# Minibinder replacements against a PhiH1 repressor homolog

The target is the homolog of the phage PhiH1 repressor protein from Halobacterium salinarum.

Target sequence: MVREHSAWLRALDERLLEHLHEAGESNPMLMAEHPRFEEVGISSGQIRERCLQLADAGLAGMTGKGWFDVTTWGQQYLDVKVDSRHQPRRVL

Starting binder: SETAYELLARFLRRWHRAGGMPDEAQAELLILLKQDKAAKTDEEKARVYGRAREFVDRWLEELEEAERRAQ

None of these binders has been made or assayed, so every structure and effect on binding is a prediction.

## Step 1: methionine in place of His16

His16, on the binder's first helix, hydrogen-bonds to target Glu25 and rests against target Trp67. Methionine here is computed to be strongly unfavorable, so the starting design remains the parent. Met16 still meets Trp67 but cannot supply the hydrogen bond, a likely cause. Binder Lys37 also loses its salt bridge to target Glu33, while binder Lys40 gains one to target Glu38.

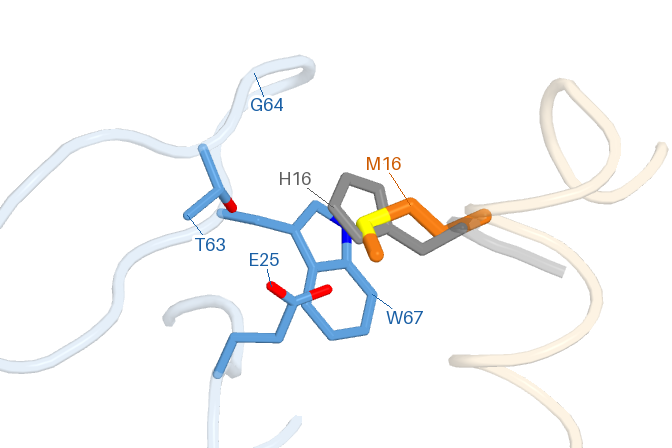
Methionine (orange) in place of binder His16 (gray), with target Glu25, Thr63, Gly64 and Trp67 in blue. Here and below, any dashes link polar atoms that lie close in one sampled model; the text counts only contacts that most of the models share.

## Step 2: methionine in place of Gln26, arginine in place of Lys34

On the binder's second helix, Gln26 lies against target Met29 and Lys34 forms a salt bridge with target Glu33. The pair of replacements is computed to be unfavorable and is dropped. Each new side chain only grazes its former partner. Either loss could matter, and this step cannot separate them.

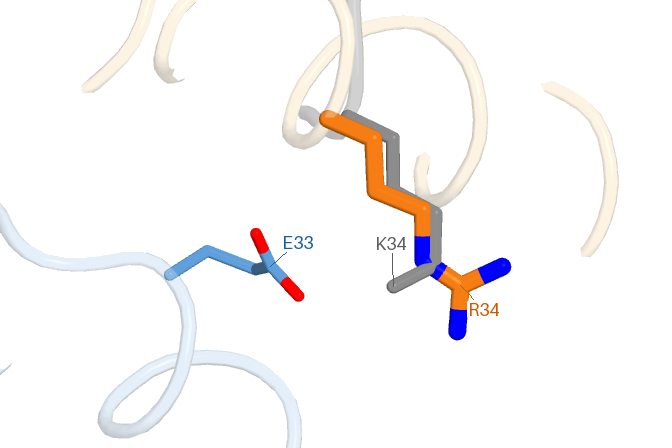
Arginine in place of binder Lys34, beside target Glu33.

## Step 3: phenylalanine in place of Leu30

The binder's Leu30, in the second helix, packs against target Met29. Phenylalanine is computed to be favorable, and this variant becomes the parent. The ring reaches target Leu30 as well as Met29, and probably covers this hydrophobic patch better. That appears to outweigh the contacts lost by binder Gln26 with Met29 and by binder Leu33 with target Leu30.

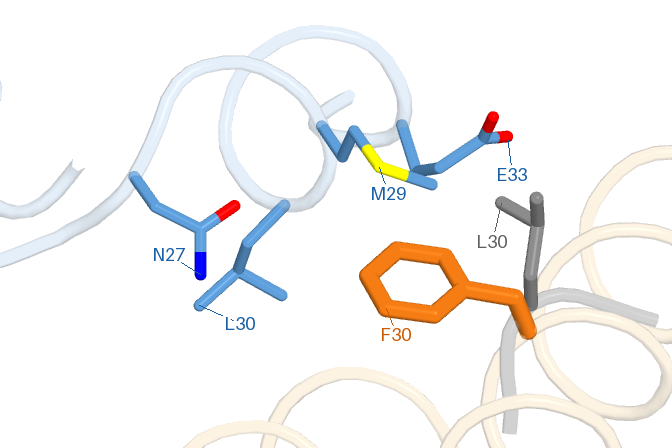
Phenylalanine in place of binder Leu30, with target Asn27, Met29, Leu30 and Glu33.

## Step 4: glutamine in place of Arg13 and of Ile31

In the parent, first-helix Arg13 hydrogen-bonds to the backbone of target Glu25 and leans on target Trp67. Ile31, in the binder's second helix, has no lasting target contact. Together the replacements are computed to be favorable, and both pass into the new parent.

Gln13 keeps arginine's contacts and restores a hydrogen bond to the backbone of target Ala23 that the starting design had. Gln31 stays off the interface. A shorter, neutral amide may suit these backbone groups, but neither replacement can be credited alone.

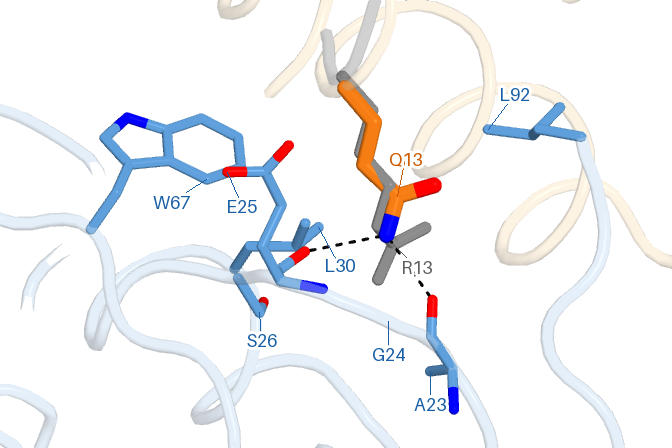
Glutamine in place of binder Arg13, with target residues including Ala23, Glu25 and Trp67.

## Step 5: phenylalanine in place of Trp15

Trp15 sits in the binder's first helix and makes no steady contact with the target. The replacement is computed to be neutral, and the parent is kept. Phe15 does not engage the target either, so the interface is apparently indifferent to which ring sits here.

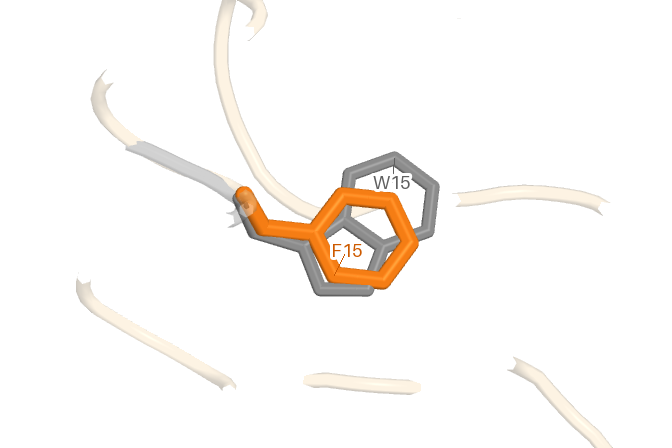
Phenylalanine in place of binder Trp15, with no target residue near enough to draw.

## Step 6: arginine in place of Leu60

Leu60 belongs to the binder's third helix, away from the interface. With arginine, the computed effect is neutral and the parent stands. The added charge finds no partner on the target, which probably explains why little changes.

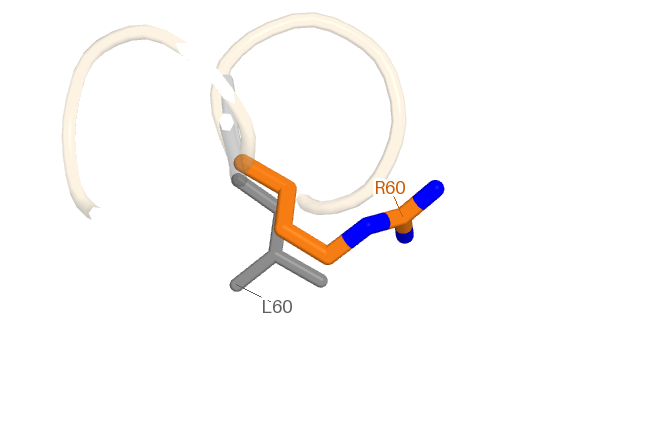
Arginine in place of binder Leu60, with no target residue within drawing range.

## Step 7: alanine in place of Tyr5

Tyr5, early in the binder's first helix, packs against target Leu30, Glu33 and His34 and hydrogen-bonds to the backbone of that leucine. Alanine is computed to be highly unfavorable and is discarded. The variant has no reliable predicted binding position. Removing the ring and its hydroxyl likely takes away an anchor.

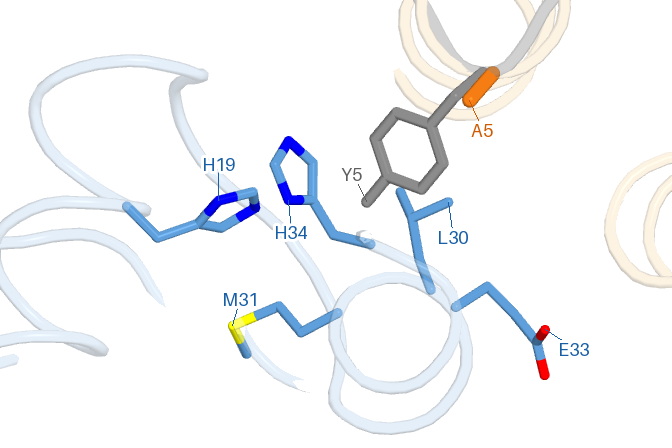
Alanine in place of binder Tyr5, laid onto the parent's pose beside target His19, Leu30, Met31, Glu33 and His34.

## Step 8: threonine in place of Leu33

Leu33 of the binder's second helix rests on target Glu33. This replacement is computed to be strongly unfavorable, leaving the parent unchanged. The complex can no longer be modelled with confidence. Threonine is shorter, more polar and less suited to helices, so it may weaken the contact, the helix or both.

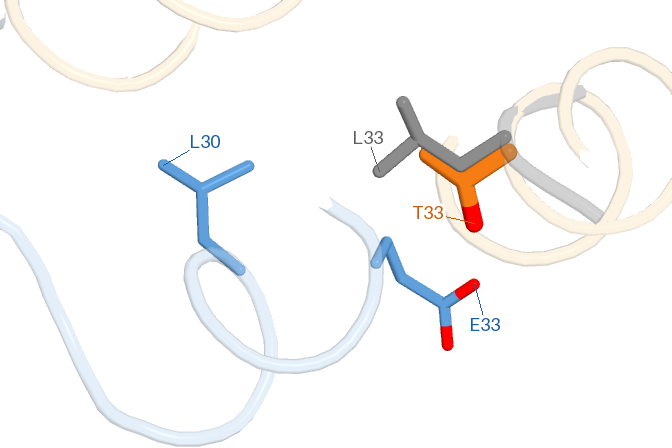
Threonine in place of binder Leu33, laid onto the parent's pose near target Leu30 and Glu33.

## Step 9: arginine in place of Lys34

Binder Lys34 pairs with target Glu33 in a salt bridge. On its own, arginine is computed to be neutral and is not adopted. It only brushes Glu33, suggesting that this bridge is dispensable. The setback in step 2 may therefore have involved methionine at binder position 26, although the parent was different then.

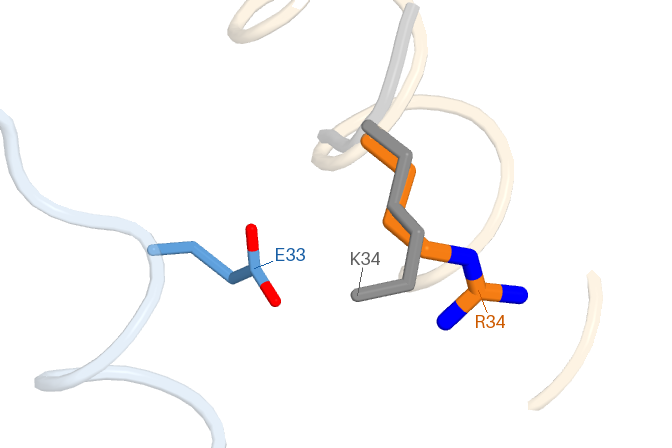
Arginine in place of binder Lys34, shown with target Glu33.

## Step 10: isoleucine in place of Leu12

From the binder's first helix, Leu12 touches target Leu30 and Trp67. The exchange is computed to be neutral, so leucine stays. Ile12 keeps the Trp67 contact and gives up target Leu30, which suggests that reaching that leucine from here matters little.

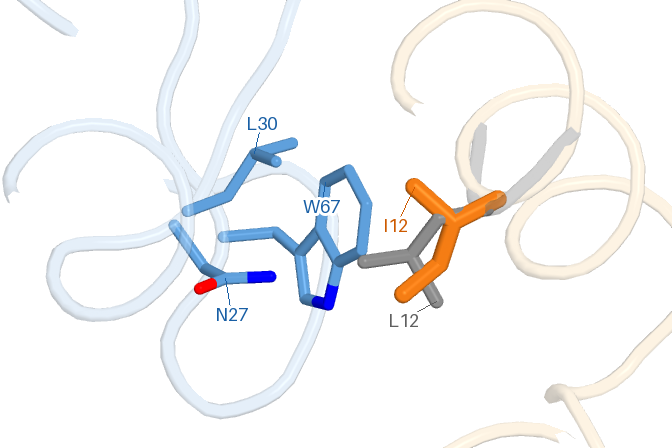
Isoleucine in place of binder Leu12, with target Asn27, Leu30 and Trp67.

## Step 11: tryptophan in place of Arg10

Arg10, also in the binder's first helix, has no persistent partner on the target. Tryptophan is computed to be unfavorable and is not carried forward. It makes no steady contact either, so the contacts leave this result unexplained.

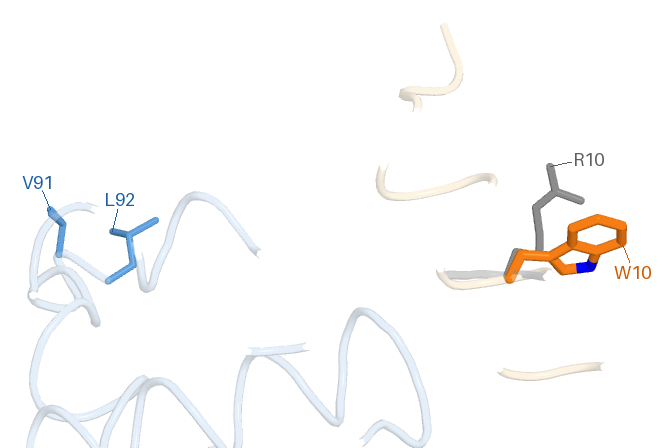
Tryptophan in place of binder Arg10, near target Val91 and Leu92.

## Step 12: alanine in place of Leu12

The parent's Leu12 lies against target Leu30 and Trp67. Shortening it to alanine is computed to be favorable, giving a new parent.

Ala12 touches only Trp67. Elsewhere, binder Tyr5 gains target His19 and binder His16 gains target Gly64. Binder Ala9 leaves target Leu30, and His16 stops packing on target Glu25 while still hydrogen-bonding to it. A small side chain may let the helix settle into a better fit, which isoleucine, as bulky as leucine, would not allow.

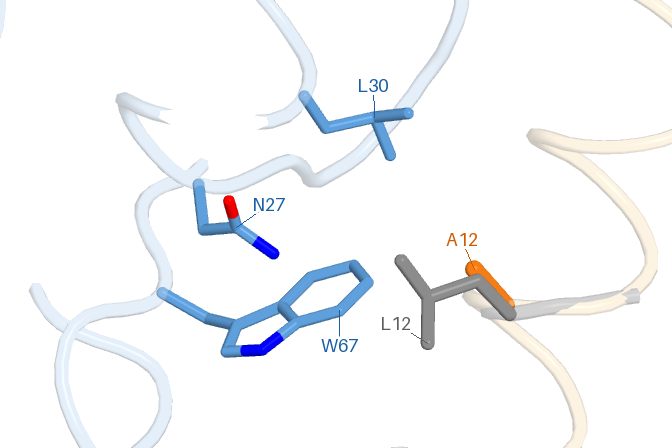
Alanine in place of binder Leu12, with target Asn27, Leu30 and Trp67.

## Step 13: glutamine in place of Tyr5

Binder Tyr5 now contacts target His19, Leu30, Glu33 and His34, and retains its backbone hydrogen bond. Glutamine is computed to be very unfavorable, and tyrosine is kept. Gln5 touches only His34, and binder His16 loses target Gly64. A flexible polar side chain seems unable to stand in for the broad ring.

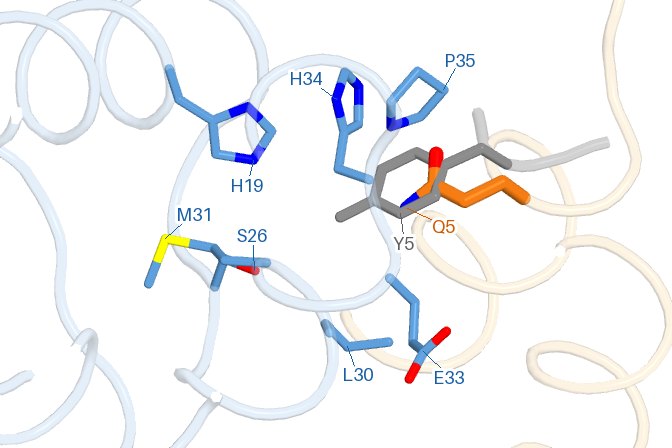
Glutamine in place of binder Tyr5, with target residues including His19, Leu30, Glu33 and His34.

## Step 14: isoleucine in place of Gln13, leucine in place of His16

Binder Gln13 hydrogen-bonds to the backbone of target Ala23 and Glu25. Binder His16 hydrogen-bonds to target Glu25 and Thr63, including the latter's backbone, and lies against target Gly64. Both touch target Trp67.

The combination is computed to be strongly unfavorable and is set aside. No dependable binding position emerges. Neither new side chain can hydrogen-bond, a plausible cause that agrees with step 1, though their separate shares are unknown.

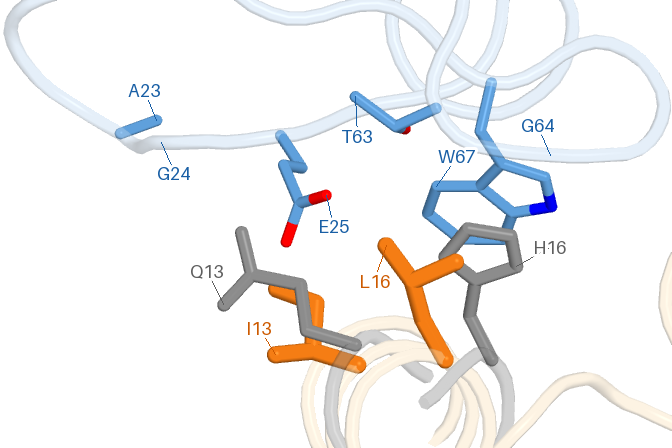
Isoleucine and leucine in place of binder Gln13 and His16, with target Ala23, Gly24, Glu25, Thr63, Gly64 and Trp67.

## Step 15: isoleucine in place of Tyr5

The parent's Tyr5 spans target His19, Leu30, Glu33 and His34. Isoleucine is computed to be highly unfavorable, so the parent holds. Ile5 meets only target Pro35. Binder Phe30 loses target Glu33, while binder His16 regains packing on target Glu25. Hydrophobic character alone appears insufficient without tyrosine's reach and hydroxyl.

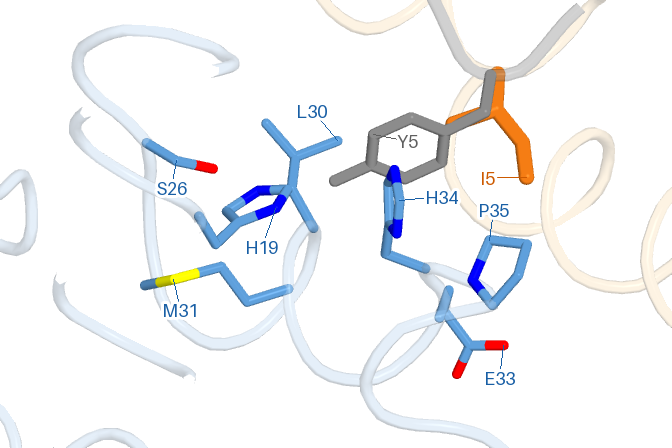
Isoleucine in place of binder Tyr5, with target residues including His19, Leu30, His34 and Pro35.

## Step 16: lysine in place of Gln13

Binder Gln13 bonds to the backbone of target Ala23 and Glu25 and rests on target Trp67. For lysine, the computed effect is strongly unfavorable, and glutamine stays.

Lys13 keeps the Ala23 bond and the Trp67 contact but merely packs against Glu25. Binder Tyr5, Phe30 and Lys37 lose packing on target His19, Glu33 and Glu38, respectively. Since earlier parents carried arginine here, the problem is more likely hydrogen-bond geometry than positive charge itself.

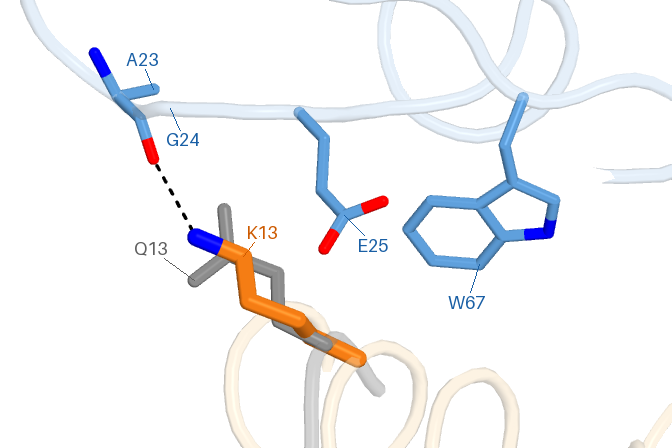
Lysine in place of binder Gln13, with target Ala23, Gly24, Glu25 and Trp67.

## The resulting design

The best design is the parent from step 12, carrying Ala12, Gln13, Phe30 and Gln31. It is computed to be far more favorable than the starting binder, and its interface is modelled with confidence.

Final binder: SETAYELLARFAQRWHRAGGMPDEAQAELFQLLKQDKAAKTDEEKARVYGRAREFVDRWLEELEEAERRAQ

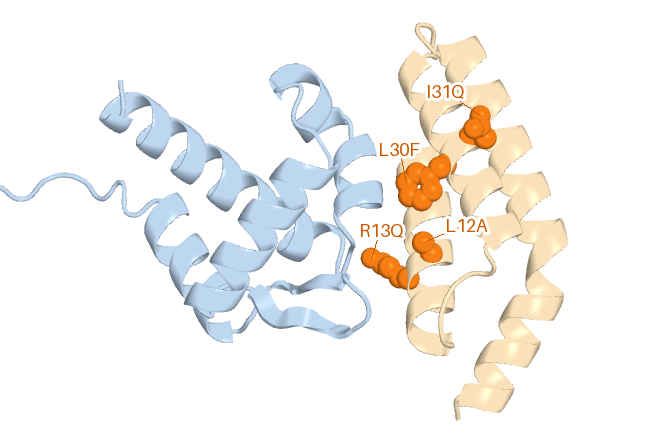
The final complex, with the target pale blue, the binder pale orange and side chains that differ from the start as orange spheres.

## What this target wants from a binder

On the binder's first helix, the predictions favor tyrosine at position 5, packed among target His19, Leu30, Glu33 and His34 and bonded to the backbone. They favor a small residue at 12 against target Trp67. Positions 13 and 16 appear to need hydrogen-bonding side chains: glutamine for the backbone of target Ala23 and Glu25, and histidine for target Glu25 and Thr63. Binder Arg17 adds a salt bridge to Glu25, though it was never varied.

On the second helix, they favor phenylalanine at 30 over target Met29 and Leu30, and leucine at 33 against target Glu33. Binder Lys37, also never varied, forms a salt bridge with that glutamate. Binder positions 15, 34 and 60 tolerate the single replacements tried.

The predictions argue against alanine, glutamine or isoleucine at binder position 5, tryptophan at 10, lysine at 13, methionine at 16 and threonine at 33, and against making 13 and 16 hydrophobic together.